The target was a nucleic acid-binding protein from Cryptococcaceae. Its binding site was a surface of β-strands and adjoining loops, with exposed aromatic and aliphatic side chains among polar and charged ones.

Target sequence: MFRSTALKSLRAPLQAQTQSRSFVSKAQLVGRLGAAPEKGTTSGGQDYYRYSLAVTKPGKRDAEGKPVLDEQGYPVRESSWFTVFNFKERAAEALEKLQPGSLLYVEAQIDTITTPPPADGQPGSKQYVFRESSHRVLSKPKSD

Starting minibinder, 69 residues: GIIAEAYYIAERARSEEEAVRNLFRLAERYGLPSSRDFFRREIRSFRREGFSLPRAVLLVMYVLWYDHQ

Modelled complex:
């Protein structure tokens, strides 16, 4: 179907008003767990968990296409770090078993928080929060 | 709204305890069940992970909001 016709529909703004289950904002992340998941407690007394997931970026290359190397001769690699929340009632069993460094596949809902605008009418900045729908351990770390 | 006010409280606070007191009063004004202990524990936890106070407060307000939606 033609994208321009569908994207120019005036229905999109009206649909955004409902924030229903028919709208989607999801992320799929494959990355390594940082420290063990941390437990928090909501104001209502329910436990929730949060963790950091490191998603490695492709190795850097110079203008000639050669890998940028560190002092030991290995490719320089950087990671994007994502903070992931899990509010599911039974999350403890699965999350407390996770070993730091495990490779995880994570599906998460994306929520936003808008900070207040700075002075002079500029828009506020957006902060993205990732709320886990599910995870799967793809591999364990090598440590024994 | 409440997120903007919480952010400004965090930016202006001279101490974590000042932020905690003002955030609790803010939550009371908006009718959100909470406690000073909730704010203190959660802010401390995020701060130990290395978040700045304003960032920690945003995440704590997200937890509070999610609990009451």
């Amino acid at each position: 179907m033609f994208r321009s016709t569908a994207l120019k529909s005036l229905r999109a703004p009206l649909q955004a008003q409902t924030q229903s289950r028919s709208f989607v904002s999801k992320a799929q992340l494959v990355g390594r767990l940082g420290a063990a998941p941390e437990k928090g407690t909501t104001s209502g007394g329910q436990d929730y968990y949060r963790y950091s997931l490191a998603v490695t970026k492709p190795g850097k290359r110079d203008a000639e296409g050669k890998p940028v190397l560190d002092e030991q001769g290995y490719p320089v690699r950087e990671s994007s770090w994502f903070t992931v929340f899990n509010f599911k009632e039974r999350a403890a069993e699965a999350l407390e078993k996770l070993q730091p460094g495990s490779l995880l596949y994570v599906e998460a809902q994306i929520d936003t928080i808008t900070t207040p605008p700075p002075a002079d009418g500029q828009p506020g900045s957006k902060q993205y929060v990732f709320r886990e729908s599910s995870h799967r351990v793809l591999s364990k770390p090598k440590s024994d | 709204g409440i997120i903007a006010e919480a952010y400004y409280i965090a930016e202006r606070a001279r101490s974590e305890e000042e932020a905690v007191r003002n955030l609790f009063r803010l939550a009371e004004r908006y009718g959100l069940p909470s406690s000073r202990d909730f704010f203190r524990r959660e802010i401390r936890s995020f701060r130990r992970e290395g978040f700045s106070l304003p960032r920690a407060v945003l995440l704590v307000m997200y937890v509070l909001w999610y609990d009451h939606q």

All structures and binding outcomes here were predicted computationally, and none was measured in an assay. In the starting model, binder helix 4 lay across target F85 and F87, helix 3 met target Y48 and R50, and helix 1 reached target T115 and P116. Each trial was built on the current lead, initially the starting design, and compared with it.

## Trial 1: E42→R + Y62→V

E42→R + Y62→V appeared highly detrimental to predicted binding and was not kept. Binder E42, in helix 3, had hydrogen-bonded to target Y48 and the T41 backbone. Binder Y62, in helix 4, had nestled among target F85, F87, I113 and V129 while hydrogen-bonding to D111 and R131. The variant could not be placed reliably, and the two substitutions' effects could not be separated.

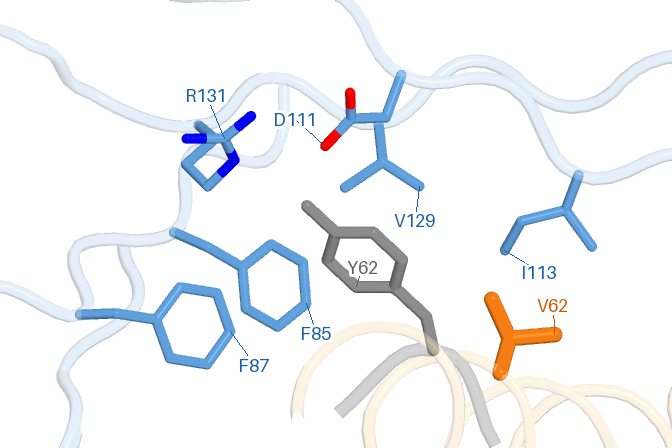
Y62→V overlaid on the earlier pose, with the old side chain gray, the new one orange, and target F85, F87, D111, I113, V129 and R131 blue. Dashes in these pictures mark polar contacts in a single prediction; the text counts only contacts that most of the models share.

## Trial 2: Y62→T

Carrying Y62→T alone, the binder was predicted to bind much less strongly, so the starting design remained the current lead. No dependable binding arrangement emerged. Threonine retains a hydroxyl, but it was probably too short to cover the target's hydrophobic patch or reach D111 and R131 as the tyrosine had.

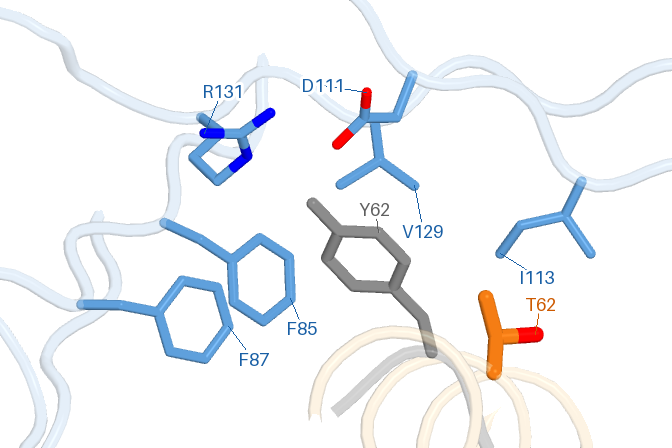
Y62→T overlaid on the earlier pose, beside target F85, F87, D111 and R131.

## Trial 3: P33→K

Binding was modelled for P33→K, which helped and was carried forward. This binder loop position hydrogen-bonded to target S43 through its backbone both before and after the substitution, so the contacts did not explain the gain. Removing proline's rigid ring may have eased the loop's conformation.

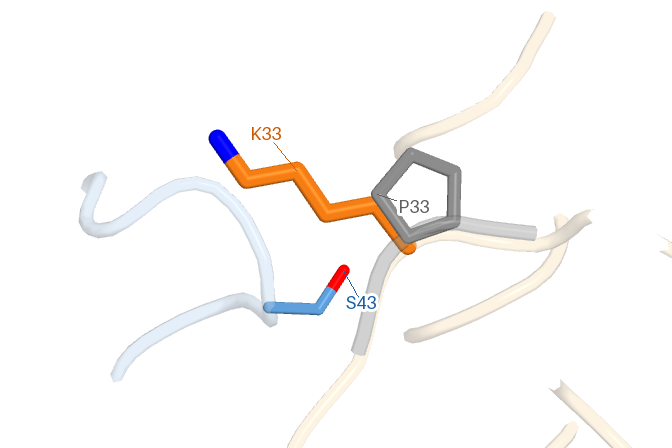
P33→K beside target S43.

## Trial 4: R41→Y + E49→N + L59→R

After R41→Y + E49→N + L59→R, the binder showed a large loss in predicted affinity, and the set was dropped. In helix 3, binder R41 had hydrogen-bonded to the target T41 backbone, and E49 had formed a salt bridge with target R50. In helix 4, L59 had rested on target F85. The variant's placement was uncertain. Burying a charge against F85 was a plausible cost, although L59→R was not tested alone.

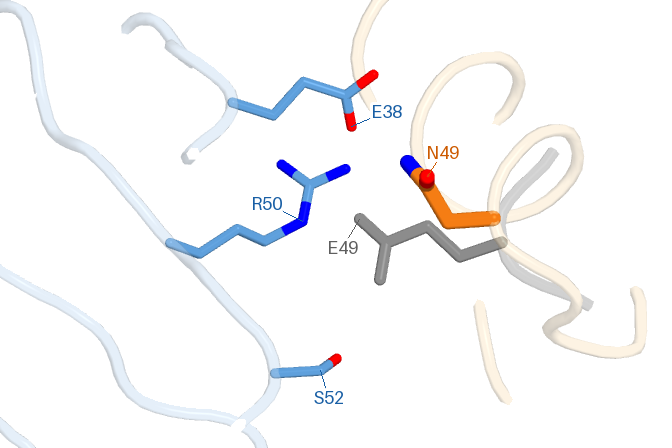
E49→N overlaid on the earlier pose, near target E38, R50 and S52.

## Trial 5: S34→R

Introducing S34→R sharply lowered predicted binding, and the current lead stood. Binder S34, a loop residue, had only grazed target S43, yet the variant had no well-defined position on the target. So slight a contact did not account for the loss. Arginine may have crowded the target loop or distorted the binder's own.

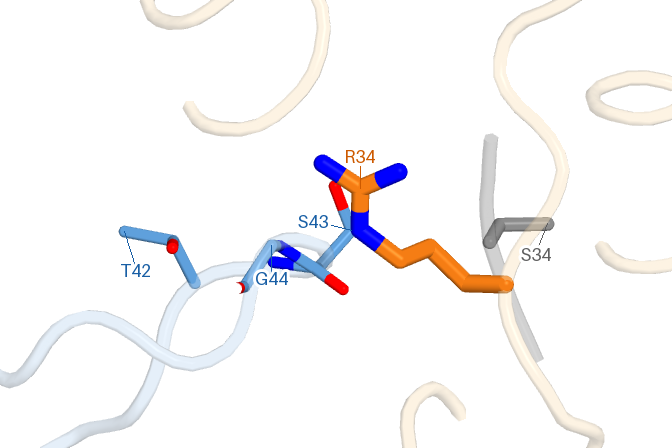
S34→R overlaid on the earlier pose, beside target T42, S43 and G44.

## Trial 6: E11→L + P54→V

With E11→L + P54→V in place, the binder was predicted to outbind the current lead, and both were kept. Neither position, in helices 1 and 4 respectively, touched the target consistently before or after, and binder Y62 lost its packing on target F85. The contacts thus offered no explanation, though the substitutions may have stabilized the binder's helices.

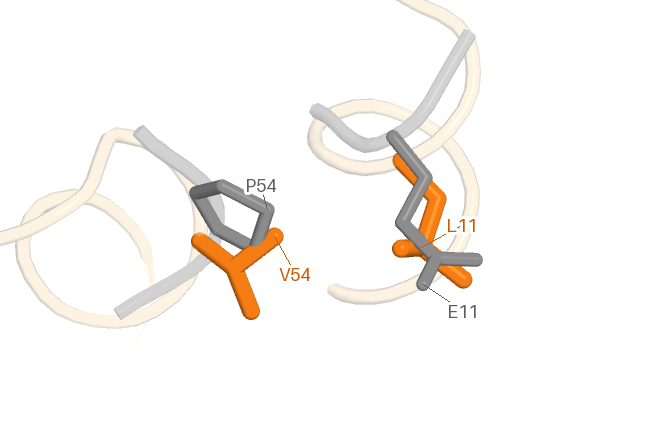
E11→L + P54→V, with no target residue close enough to be drawn.

## Trial 7: Y8→L + S45→Y

Y8→L + S45→Y appeared detrimental to predicted binding and was not kept. In helix 1, binder positions 7 and 8 exchanged contact with target P116 for P118. In helix 3, Y45 lay against target E38 and R50 but lacked the serine's hydrogen bond to R50, and binder E42 lost its bond to the target T41 backbone. Trading these polar contacts for bulk may have caused the loss.

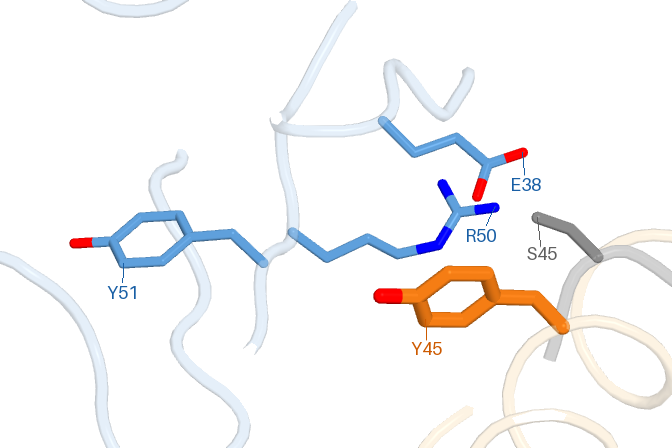
S45→Y beside target E38, R50 and Y51.

## Trial 8: Y8→R + R41→A + W65→L

Edited by Y8→R + R41→A + W65→L, the binder was predicted to bind more strongly and became the current lead. Binder R8 met target P118 in place of P116. Binder Y7 did likewise and gained a hydrogen bond to the target P123 backbone, while I3 reached target T115. The smaller A41 and L65 gave up contacts with target T41 and L10, respectively. A similar helix 1 rearrangement had accompanied a loss in trial 7, so it did not by itself explain the gain.

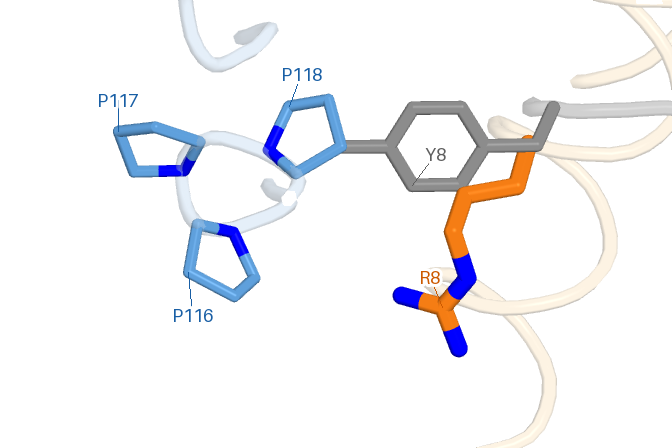
Y8→R beside target P116, P117 and P118.

## Trial 9: E42→F

Binding was modelled for E42→F, which hurt it severely and was discarded. The variant found no reliable position on the target. Phenylalanine could in principle pack against target Y48, but its ring cannot reproduce the glutamate's hydrogen bonds to Y48 and the T41 backbone. Those bonds probably helped to anchor helix 3.

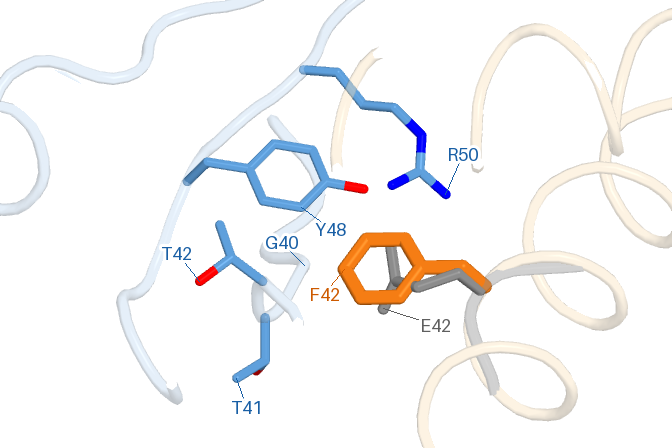
E42→F overlaid on the earlier pose, near target T41, Y48 and R50.

## Trial 10: L11→E + Y66→N + D67→F

After L11→E + Y66→N + D67→F, predicted affinity was about level with that of the current lead, which was retained. In helix 4, binder N66 still touched target F87 and now hydrogen-bonded to R131. Binder F67 exchanged the aspartate's hydrogen bonds to target T42, S43 and G44 for packing that extended from T42 to Q46, Y48 and F87. In helix 1, position 11 lost contact with target Q122, and Y7 with P118 and P123. Gains and losses may have cancelled.

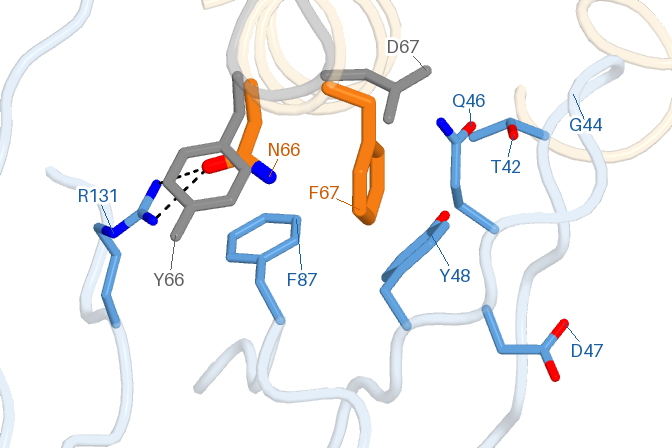
Y66→N + D67→F among target T42, Q46, Y48, F87 and R131.

## Trial 11: L58→F + L59→I

Introducing L58→F + L59→I greatly lowered predicted binding, so both helix 4 leucines stayed. Binder L58 had lain against target I113 and Q127, and L59 against target F85. Both replacements were hydrophobic, yet the variant could not be positioned with confidence. This suggested that shape mattered here, with the larger ring, the β-branch or both fitting poorly.

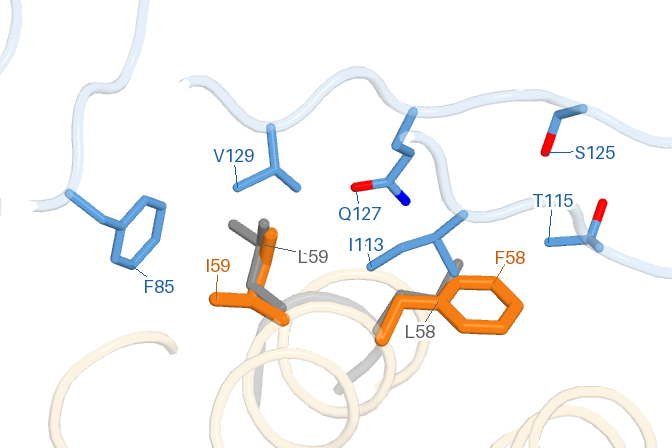
L58→F + L59→I overlaid on the earlier pose, near target F85, I113 and Q127.

## Trial 12: R55→S + L58→Y

With R55→S + L58→Y in place, the binder was predicted to fall far short of the current lead and was set aside. In helix 4, S55 lost the arginine's hydrogen bond and packing with target Q127. Binder Y58 still met target I113 and Q127 and added a hydrogen bond to S125, but binder Y7 lost target T115, P118 and P123. Shortening residue 55 may have removed an anchor, or the ring at 58 may have displaced helix 1.

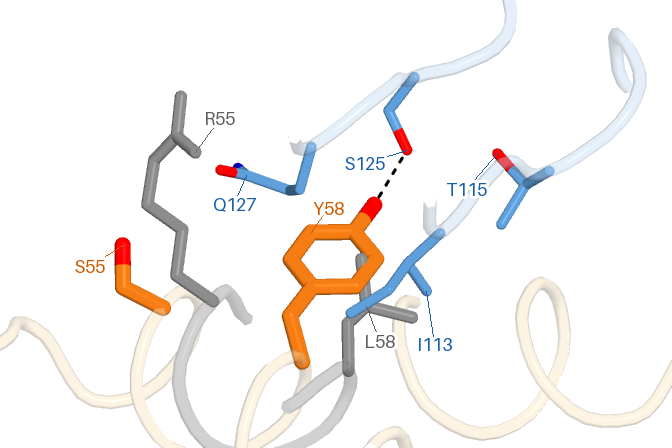
R55→S + L58→Y beside target I113, T115, S125 and Q127.

## Trial 13: F46→H + E49→S

F46→H + E49→S appeared beneficial to predicted binding and was carried forward. In helix 3, binder H46 kept the packing on target R50 and added a hydrogen bond to it, while leaving F85. Binder S49 replaced the salt bridge to R50 with a hydrogen bond and removed a negative charge from beside target E38. Relief of that repulsion may have contributed, though neither substitution was isolated. Elsewhere, binder F51 reached target R50, R55 bonded to target T83, and Y62 regained target F85 but lost its bond to R131.

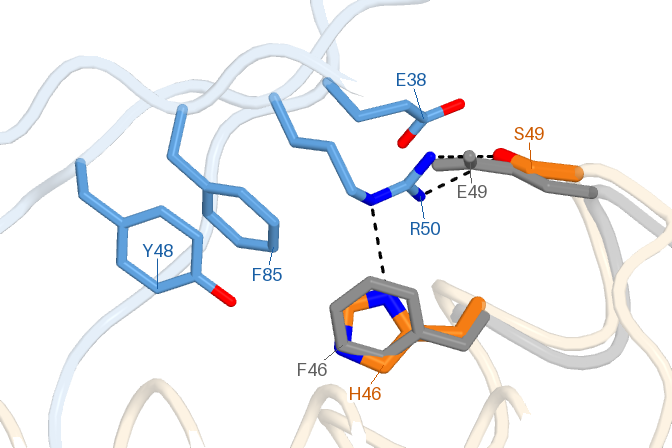
F46→H + E49→S beside target E38, Y48, R50 and F85.

## Trial 14: S45→Y + V63→D

Edited by S45→Y + V63→D, the binder was predicted to bind far less strongly and was not kept. No trustworthy arrangement of the complex emerged. Binder V63, in helix 4, had sat among target T42, Y48, F85 and F87, where burying a carboxylate would probably be costly. Binder S45 had hydrogen-bonded to target R50, and its replacement, also part of the loss in trial 7, may have contributed.

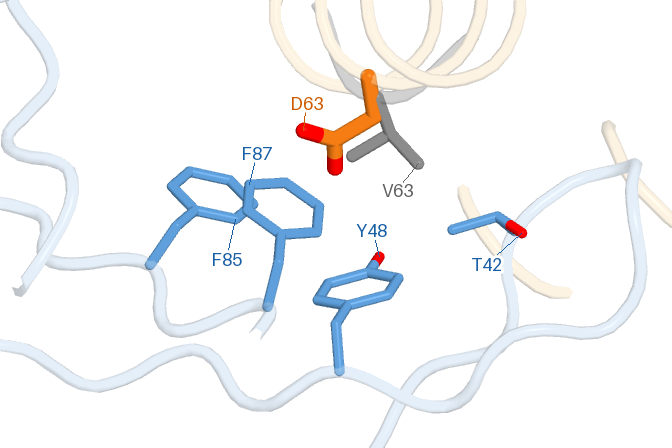
V63→D overlaid on the earlier pose, among target T42, Y48, F85 and F87.

## Trial 15: Y7→F + R12→Y + E42→Q

Binding was modelled for Y7→F + R12→Y + E42→Q, which hurt it greatly and was rejected. In helix 1, binder F7 lacked the hydroxyl that had presumably bonded to the target P123 backbone, and Y12 could not form the arginine's salt bridge with target D120. Binder Q42 removed the charge beside target T41 and Y48. With the variant's placement unresolved, the loss could not be assigned to any one substitution.

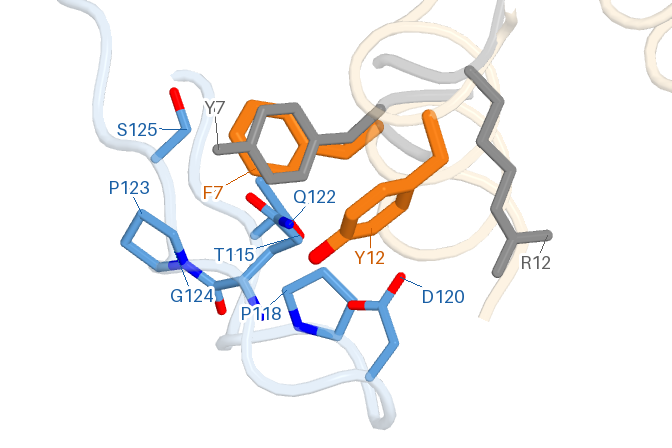
Y7→F + R12→Y overlaid on the earlier pose, near target T115, P118, D120 and P123.

## Trial 16: F51→K

After F51→K, the binder showed a loss in predicted affinity, and the current lead was retained. The loop phenylalanine had rested against target R50, whereas lysine brought a like charge close to it, probably causing repulsion. Binder Y7 also moved from target P118, P123 and G124 back to P116. A new salt bridge between binder E42 and target R50 apparently did not compensate.

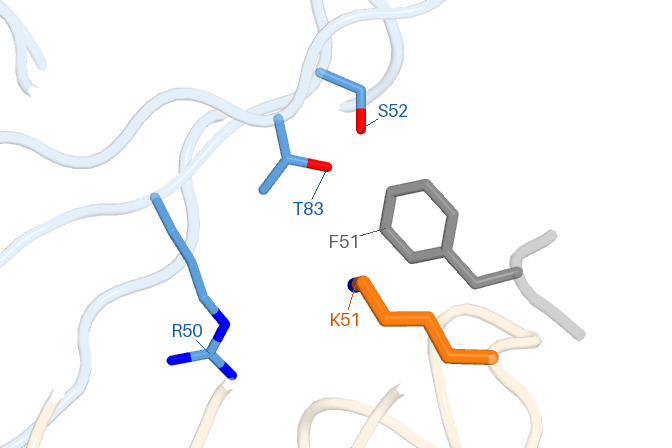
F51→K beside target R50, S52 and T83.

## Final design and target preferences

The best design came from trial 13 and was predicted to bind far better than the start. It carried Y8→R + E11→L + P33→K + R41→A + F46→H + E49→S + P54→V + W65→L.

Final sequence: GIIAEAYRIALRARSEEEAVRNLFRLAERYGLKSSRDFFRAEIRSHRRSGFSLVRAVLLVMYVLLYDHQ

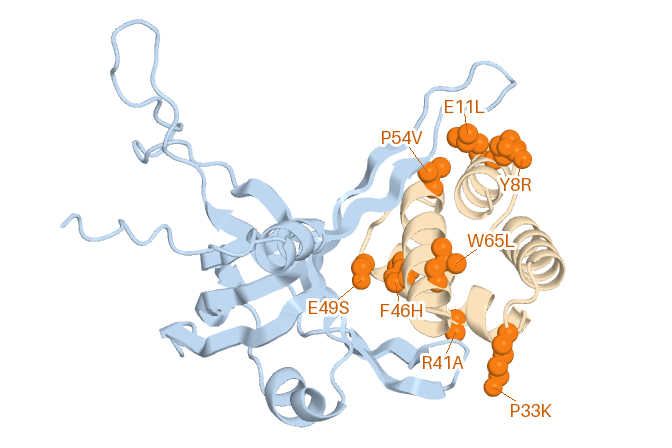
The final complex, with the target pale blue, the binder pale orange, and side chains that differ from the start shown as orange spheres.

The predictions favored a closely fitted hydrophobic face on binder helix 4: tyrosine at 62 over target F85, F87, I113 and V129, with its hydroxyl reaching D111, a small nonpolar residue at 63, and leucines at 58 and 59. Arginine at 55 supplied hydrogen bonds alongside. Positions 66 and 67 tolerated different chemistry in the one combination tried.

On helix 3, they favored glutamate at 42 for target T41 and Y48, and neutral hydrogen-bonding residues at 45, 46 and 49 around target R50, supported by phenylalanine at loop position 51. Binder Y7, R8, L11 and R12 held the target loop around P118.

Single substitutions argued most directly against shrinking binder Y62, replacing E42 with a nonpolar ring, or placing a long, positively charged side chain at 34 or 51. Combined substitutions argued, less certainly, against charge at 59 or 63, aromatic bulk at 45 or 58, and shortening R55.